# Fitting an antibody to a bacterial colicin-like immunity protein

A protein surface that mixes greasy and charged side chains poses a double problem: a binder must cover the hydrocarbon without stranding a charge away from water. The site considered here, on a self-protective colicin-like immunity protein from Saccharopolyspora, was of this kind. Its helices presented leucines and a phenylalanine among acidic and basic residues, while a loop and the C-terminal tail offered further nonpolar surface and exposed backbone.

Target sequence: MNNVIDSLPPELQGVFIAVLREYDSGLLKSLRTSSEPSQDEREAVEEILSDAFSEHRDADGEPTDRGRLIDDALGKFLLRWPVEG

Starting antibody Fv: VH: EVQLVESGGGLVQPGGSLRLSCVASGLSIKAGLMSWVRQAPGKGLEWVSAIKGLEDKTYYSDSVKGRFTISRDSSMNTLYLQMDSLRVEDTAVYFCARFVAGPDSNSKNDDIFLDYWGQGTLVTVSS VL: QSVVTQPPSVSAAPGQKVTISCSGGSFDLDDATVSWYQQLPGTAPKLLIYDNNKRASGIPDRFSGSKSGTSATLDITGLQTGDEADYYCGTYDNSLHRFVFGGGTKLTVL

Backbone model:
């Protein structure tokens, strides 16, 4: 029962789910039903969360609080599931 | 195939500067946790610096803080170490390395280790 | 002075077993996981063991790790002359955002 989402710290799961639901709900479903993401899924998560991060900046180009959460979630994901290939 | 290739080492006088590069292939350095580790001749491994996240948060050992700057260019998949105000004790082989996390979630400290290492580049600081 | 300590050297004959210890002084290894690295002469370090006792890809099972309380060990059985190297333990300190290596242990096979 330990899916890919469960590997993230609880405090980061919410933003991870919300971003994926918005950008690619099929990927979210796949990650909820598997214990390990494929390399293609890891690349997709990196791209999606990077794009979401870039949308959460203030007028000076600094990340908002939500942007920092997105960055933290991506960082934890990639530490556990690095992109290779 | 994963490769990390360092370059930019050489001979420099105390007080001088060098910039090291580490080109990654077969892995992405975007947003992840990357580090520099050094080894003085005949000595052990010493962690030097790390960079983390899309925000490029940086961390330094006390021995280099204020003198070294870690950075990266995700578009070139390249990690950098700018070394200023070099001292004789900075003489070492410098490795870049990647952090990853293992599956353990029970420890207070994260289950983090260094799975890929470059071959290193030699920096010699001599008067 | 390393936050975690290792004996500076160990030695044994081919075919024998050695144990290399890694213990935390001021850093509580009970709150962390330990990884082990092999550095053959003139080469870069490579990962041997992660998550206390899991072998990296391609590492033979004569290398094994364990952790009990605040002490970790690397056991090498069936020693070969090609095992002659420096061995480092390492651990991550979340509070300081830093990776910590032991001082290293030189293994001589004779």
């Amino acid at each position: 029962m330990n899916n890919v989402i469960d590997s993230l710290p609880p405090e980061l799961q919410g933003v991870f789910i919300a971003v994926l639901r918005e950008y690619d709900s099929g990927l979210l479903k796949s990650l909820r039903t598997s214990s390990e993401p494929s390399q293609d899924e890891r690349e997709a998560v990196e791209e999606i969360l990077s794009d979401a991060f870039s949308e959460h900046r203030d007028a000076d180009g600094e990340p908002t609080d939500r942007g920092r959460l997105i960055d933290d979630a991506l960082g934890k994901f990639l530490l556990r599931w690095p992109v290779e290939g | 195939e994963v490769q990390l290739v360092e370059s930019g080492g050489g001979l420099v006088q105390p007080g001088g500067s060098l910039r090291l590069s580490c080109v990654a292939s077969g892995l992405s350095i975007k947003a992840g946790l990357m580090s520099w580790v050094r080894q003085a001749p005949g000595k052990g491994l010493e962690w030097v610096s790390a960079i983390k996240g899309l925000e490029d948060k940086t961390y330094y050992s006390d021995s280099v803080k204020g003198r070294f700057t870690i950075s990266r260019d995700s578009s070139m998949n390249t990690l950098y170490l700018q070394m200023d105000s070099l001292r004789v004790e900075d003489t070492a082989v410098y490795f870049c390395a990647r952090f990853v996390a293992g599956p353990d979630s029970n420890s207070k400290n994260d289950d983090i280790f260094l799975d890929y290492w470059g071959q290193g580049t030699l920096v010699t600081v001599s008067s | 002075q390393s936050v975690v300590t290792q004996p500076p050297s160990v030695s044994a004959a081919p075919g024998q077993k050695v144990t290399i210890s890694c213990s935390g002084g001021s850093f509580d290894l009970d709150d962390a996981t330990v990884s082990w690295y092999q550095q053959l002469p003139g080469t870069a370090p490579k990962l041997l063991i992660y998550d206390n006792n899991k072998r990296a890809s391609g590492i033979p099972d004569r290398f094994s790790g364990s952790k009990s309380g605040t002490s970790a060990t690397l056991d090498i059985t069936g020693l070969q002359t090609g095992d002659e190297a420096d061995y480092y333990c390492g651990t991550y300190d979340n509070s300081l955002h830093r990776f910590v290596f032991g001082g290293g242990t030189k293994l001589t096979v004779l």

All structures and binding effects described here came from computation, not experiment. Residues were numbered sequentially along each chain, without an antibody numbering scheme.

The starting antibody made its contacts through the heavy chain's three complementarity-determining regions (CDRs). CDR-H1 met the target's tail and helical surface, CDR-H2 lay around target F53 and D71, and CDR-H3 ran alongside target L79 and P82. Each mutant was made from the running best, initially this antibody, and compared with it.

## Heavy-chain G102M

Heavy-chain G102, in CDR-H3, only grazed target R80 before it was changed to methionine. The mutant ranked far lower, and the starting design was kept. No reliable binding arrangement emerged. Glycine has only a hydrogen for a side chain, and the loop may have lacked room for one as long as methionine's.

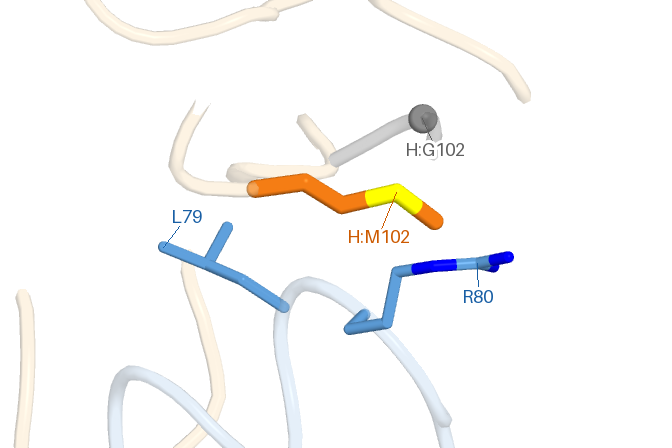
Heavy-chain G102M overlaid on the earlier pose near target L79 and R80, with the old side chain gray, the new one orange and target residues blue. These views use one predicted model apiece and draw its polar contacts as dashes; only those that persist from model to model count as bonds in the text.

## Heavy-chain A31M

In CDR-H1, the methyl group of heavy-chain A31 rested against target L74. Lengthening it to methionine gave a mutant that ranked far worse and was set aside. Its position on the target could not be modelled with confidence. Both residues are nonpolar, so the likely difficulty was size: alanine may already have filled the available space.

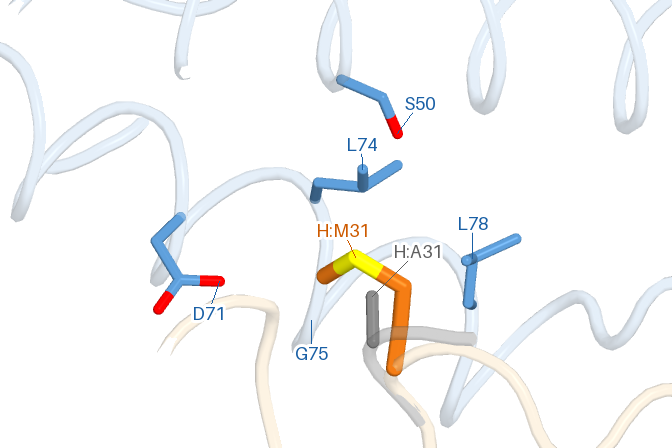
Heavy-chain A31M with target S50, D71, L74, G75 and L78.

## Heavy-chain E55R

Heavy-chain E55, in CDR-H2, sat among mixed charges. It formed a salt bridge with target R68 and touched target P63, but its backbone hydrogen bond to target D71 held it near another acid. With arginine in its place, predicted affinity fell sharply, and E55 stayed.

No dependable complex was obtained. Reversing the charge removed a possible repulsion from target D71, but probably turned the attraction to target R68 into a new repulsion.

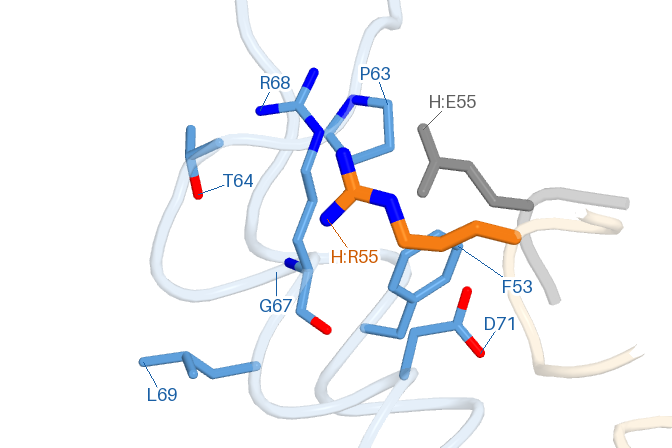
Heavy-chain E55R overlaid on the earlier pose among target F53, P63, R68 and D71.

## Heavy-chain L54N and F99L

Heavy-chain L54, in CDR-H2, nestled among target S50, F53, D71 and L74, with its backbone hydrogen-bonded to D71. Heavy-chain F99, in CDR-H3, merely brushed target L79. Changing them to asparagine and leucine, respectively, produced a mutant that ranked far lower and was discarded.

Its binding mode was uncertain. Putting a polar amide against phenylalanine and leucine could plausibly have spoiled a hydrophobic contact, but neither mutation was tested alone.

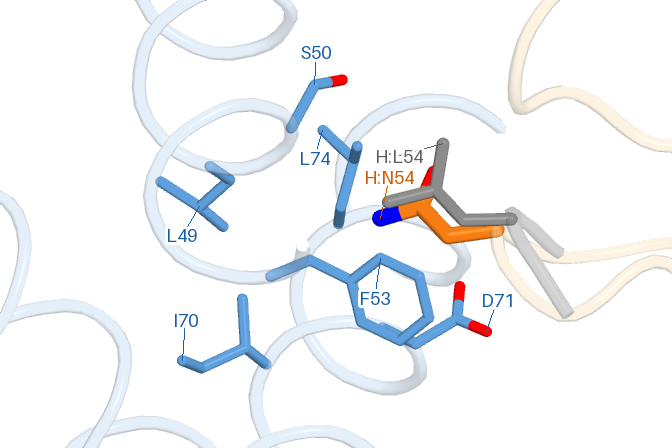
Heavy-chain L54N overlaid on the earlier pose beside target L49, S50, F53, D71 and L74.

## Heavy-chain E55W

Heavy-chain E55, paired with target R68 and close to target D71, was next replaced by tryptophan. This mutant was predicted to bind more tightly and became the running best.

The salt bridge was gone, but so was the close approach of like charges. W55 lay against target P63 and R68 and kept the backbone hydrogen bond to D71. A broad, neutral ring can cover a proline and an arginine side chain without repelling either neighbouring charge, which may explain why it suited this spot better than glutamate or arginine.

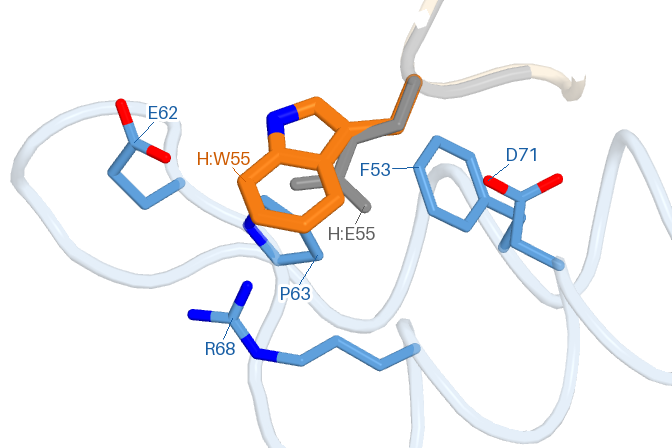
Heavy-chain E55W with target F53, E62, P63, R68 and D71.

## Heavy-chain K30Y and A31M

Heavy-chain K30 leaned against target E46 and hydrogen-bonded to target S50, while its neighbour A31 touched target L74. They became tyrosine and methionine. The pair ranked far worse than the running best and was not retained.

The model found no convincing placement for the antibody. A31M alone had already fared badly in the starting design and could account for this result, leaving the effect of K30Y unknown.

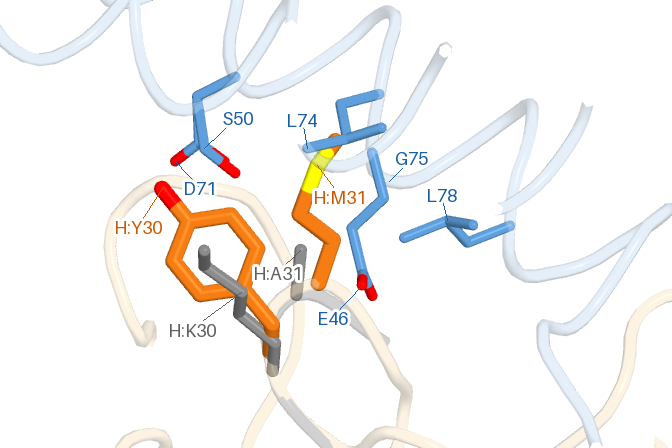
Heavy-chain K30Y and A31M overlaid on the earlier pose near target E46, S50, L74 and L78.

## Heavy-chain F99I and A101D

Two CDR-H3 residues near target L79 were changed together. Heavy-chain F99, which just reached it, became isoleucine. Heavy-chain A101, which lay against it and shared a backbone-to-backbone hydrogen bond with it, became aspartate. Predicted affinity dropped steeply, so neither mutation was kept.

The complex was too uncertain for its contacts to be read. A charge beside leucine was a reasonable suspect, although this mutant could not separate the two effects.

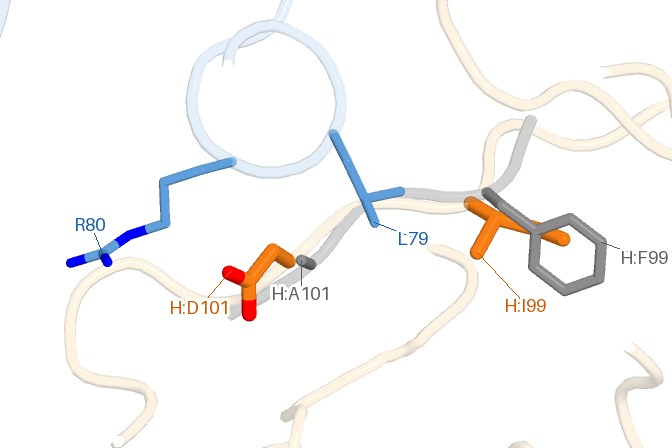
Heavy-chain F99I and A101D with target L79 and R80.

## Heavy-chain W55Y and S105V

Heavy-chain W55, in contact with target P63, R68 and D71, was changed to tyrosine. Heavy-chain S105, a CDR-H3 residue skimming target K76, was changed to valine. The mutant ranked lower, and the running best stood.

Y55 touched target F53 and P63, hydrogen-bonded to target E62 and retained the backbone bond to D71, but no longer covered R68. V105 made no consistent target contact. The smaller ring's loss of R68 may have mattered, though the valine could also have contributed. The new hydrogen bond did not bring a net gain.

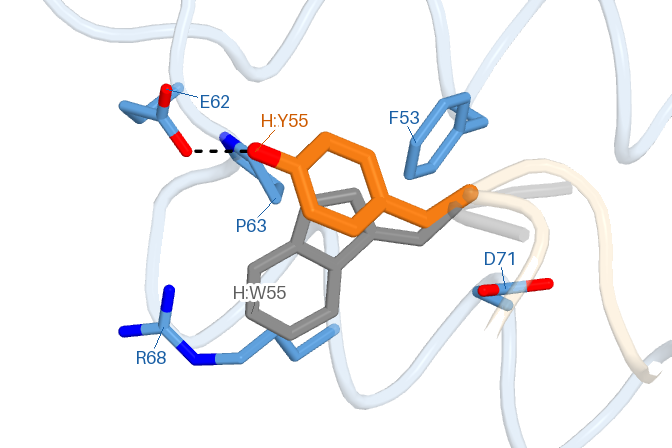
Heavy-chain W55Y with target F53, E62, P63, R68 and D71.

## Heavy-chain S107P

Heavy-chain S107, in CDR-H3, had no lasting contact with the target. Substituting proline left the ranking about the same, and serine was retained. P107 did reach target P9, outside the main site, but this peripheral contact apparently added little.

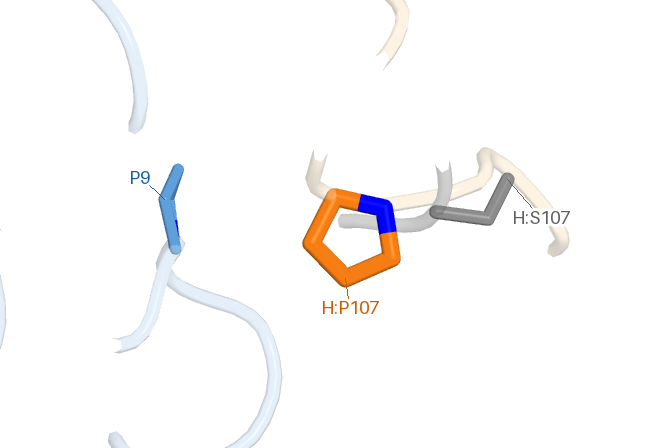
Heavy-chain S107P with target P9.

## Heavy-chain A101D

The change from alanine to aspartate at heavy-chain position 101, where both side chain and backbone met target L79, was now made alone. It was expected to reduce affinity greatly and was not adopted.

D101 kept both interactions with L79, while elsewhere heavy-chain K30 lost its hydrogen bond to target S50. A carboxylate pressed against leucine gives up water without gaining a polar partner, a likely cost even when the contact survives. A101D could therefore have been enough to explain the earlier result with F99I.

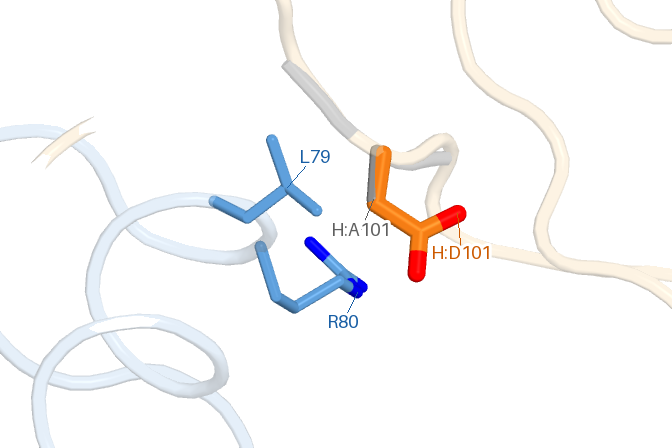
Heavy-chain A101D with target L79 and R80.

## Heavy-chain G102S

Heavy-chain G102, at the edge of target R80, was changed to serine. Predicted affinity was essentially unchanged, and glycine remained in the running best.

S102 still only grazed R80, although heavy-chain S105 gained a backbone hydrogen bond to that residue. Taken with G102M, this suggested that the position could accommodate a small side chain but not a long one.

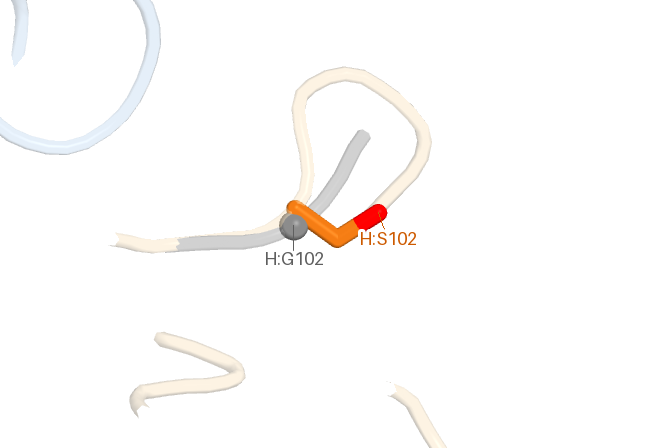
Heavy-chain G102S, with no target residue close enough to be drawn.

## Heavy-chain S105N

Heavy-chain S105, in light contact with target K76, was replaced by asparagine. The mutant ranked about level with the running best and was not carried forward. N105 had no persistent target contact, so the serine's touch had probably contributed little. This lent some support to W55Y as the cause of the earlier decline, though valine and asparagine need not behave alike.

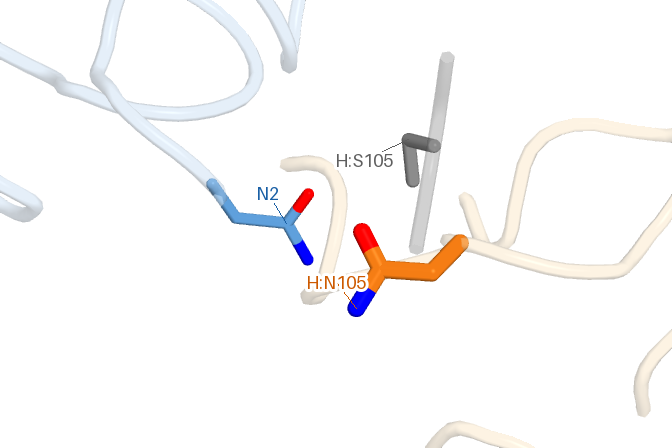
Heavy-chain S105N near target N2, with the earlier antibody overlaid on the new pose.

## Heavy-chain F99H

Heavy-chain F99, on the fringe of target L79, was changed to histidine, a smaller and more polar aromatic residue. The mutant ranked higher and became the running best, now carrying E55W and F99H.

H99 made the same faint contact with L79, so the contacts did not explain the gain. An effect on the shape of CDR-H3 was possible but unproven.

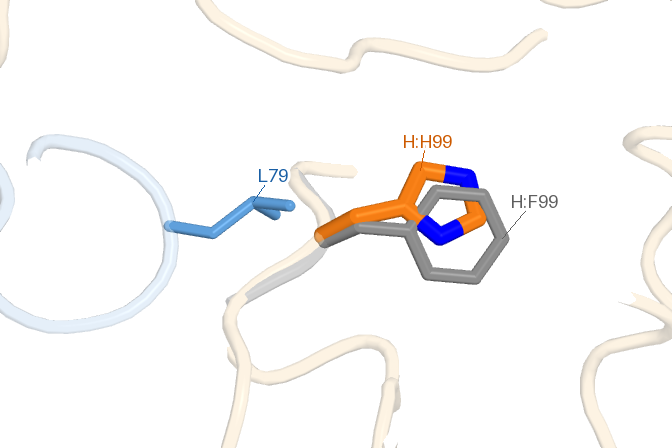
Heavy-chain F99H with target L79.

## Heavy-chain S28T and G32L

In CDR-H1, heavy-chain S28 hydrogen-bonded to target E46 and lay against target V83, backbone bonded to backbone. Heavy-chain G32 had no regular target contact. They were changed to threonine and leucine. Predicted affinity rose, and both mutations joined the running best.

T28 kept the interactions with V83 but lost the bond to E46, while L32 settled against target L78. Elsewhere in the heavy chain, K30 gained a salt bridge with target E46, framework residue V2 met target E84, and D115 no longer sat close to the like charge of E84. Burying leucine against leucine was a plausible source of the gain, but neither mutation could be credited alone.

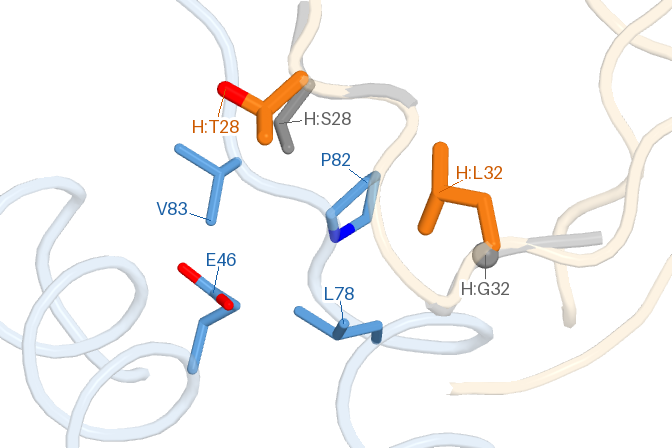
Heavy-chain S28T and G32L with target E46, L78, P82 and V83.

## Heavy-chain L27V

Heavy-chain L27, in CDR-H1, lightly touched P82, V83 and E84 in the target's tail. Shortening it to valine made no clear difference to the ranking, so leucine stayed. V27 rested against target E84, suggesting that either nonpolar side chain could serve here.

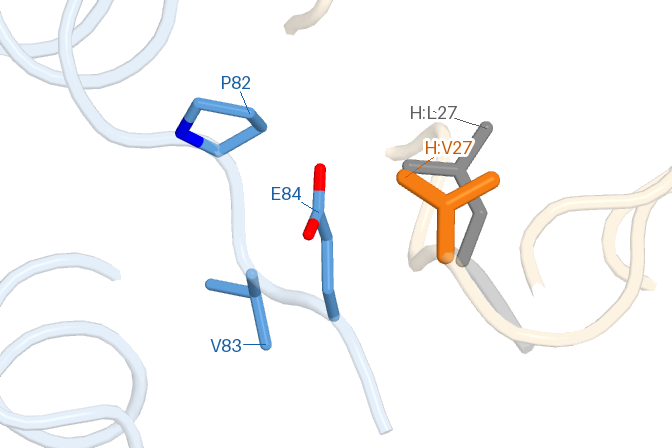
Heavy-chain L27V with target P82, V83 and E84.

## Heavy-chain L27D and D110M

Heavy-chain L27, beside the target's tail, became aspartate, and heavy-chain D110, a CDR-H3 residue salt-bridged to target K76, became methionine. The mutant was predicted to bind far more weakly and was dropped.

No trustworthy pose was found. One mutation would have put an acid near target E84, and the other removed the partner of target K76. Either or both could have been responsible.

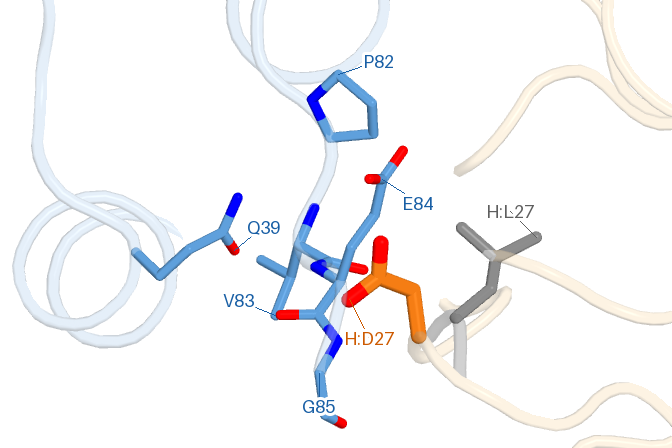
Heavy-chain L27D overlaid on the earlier pose near target P82, V83, E84 and G85.

## The overall best design

The best design carried heavy-chain S28T, G32L, E55W and F99H, with the light chain unchanged. It ranked far better than the starting antibody, and its interface was modelled with confidence.

Final antibody Fv: VH: EVQLVESGGGLVQPGGSLRLSCVASGLTIKALLMSWVRQAPGKGLEWVSAIKGLWDKTYYSDSVKGRFTISRDSSMNTLYLQMDSLRVEDTAVYFCARHVAGPDSNSKNDDIFLDYWGQGTLVTVSS VL: QSVVTQPPSVSAAPGQKVTISCSGGSFDLDDATVSWYQQLPGTAPKLLIYDNNKRASGIPDRFSGSKSGTSATLDITGLQTGDEADYYCGTYDNSLHRFVFGGGTKLTVL

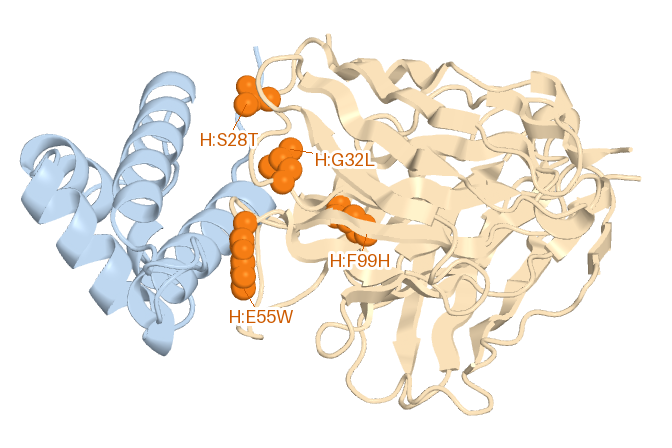
The final complex, with the target pale blue, the antibody pale orange and the mutated side chains shown as orange spheres.

## What the target wants from a binder

The predictions favored nonpolar cover for the target's hydrophobic residues, matched to the space available. In the best design, heavy-chain A31 and L54 covered target L74, with L54 also meeting F53. Heavy-chain L32 met target L78, and heavy-chain L33 and A101 met target L79. At heavy-chain position 55, a large, neutral tryptophan spanning target F53, P63 and R68 was preferred to either charge tried.

Polar interactions surrounded this core. Heavy-chain G26, T28, A101 and P103 hydrogen-bonded through their backbones to target G85, V83, L79 and R80, respectively, as did L54 and W55 to target D71. Heavy-chain K30, R98 and D110 supplied opposite charges to target E46, E84 and K76, although none was tested alone. The predictions also favored histidine over phenylalanine at heavy-chain position 99, for reasons that remained unclear.

They disfavored long side chains at heavy-chain positions 31 and 102, a positive charge at 55 beside target R68, and an acid at 101 against target L79. A favored binder would keep those tight positions small, meet the leucines with hydrocarbon and place charges where they have a partner without a like-charged neighbour.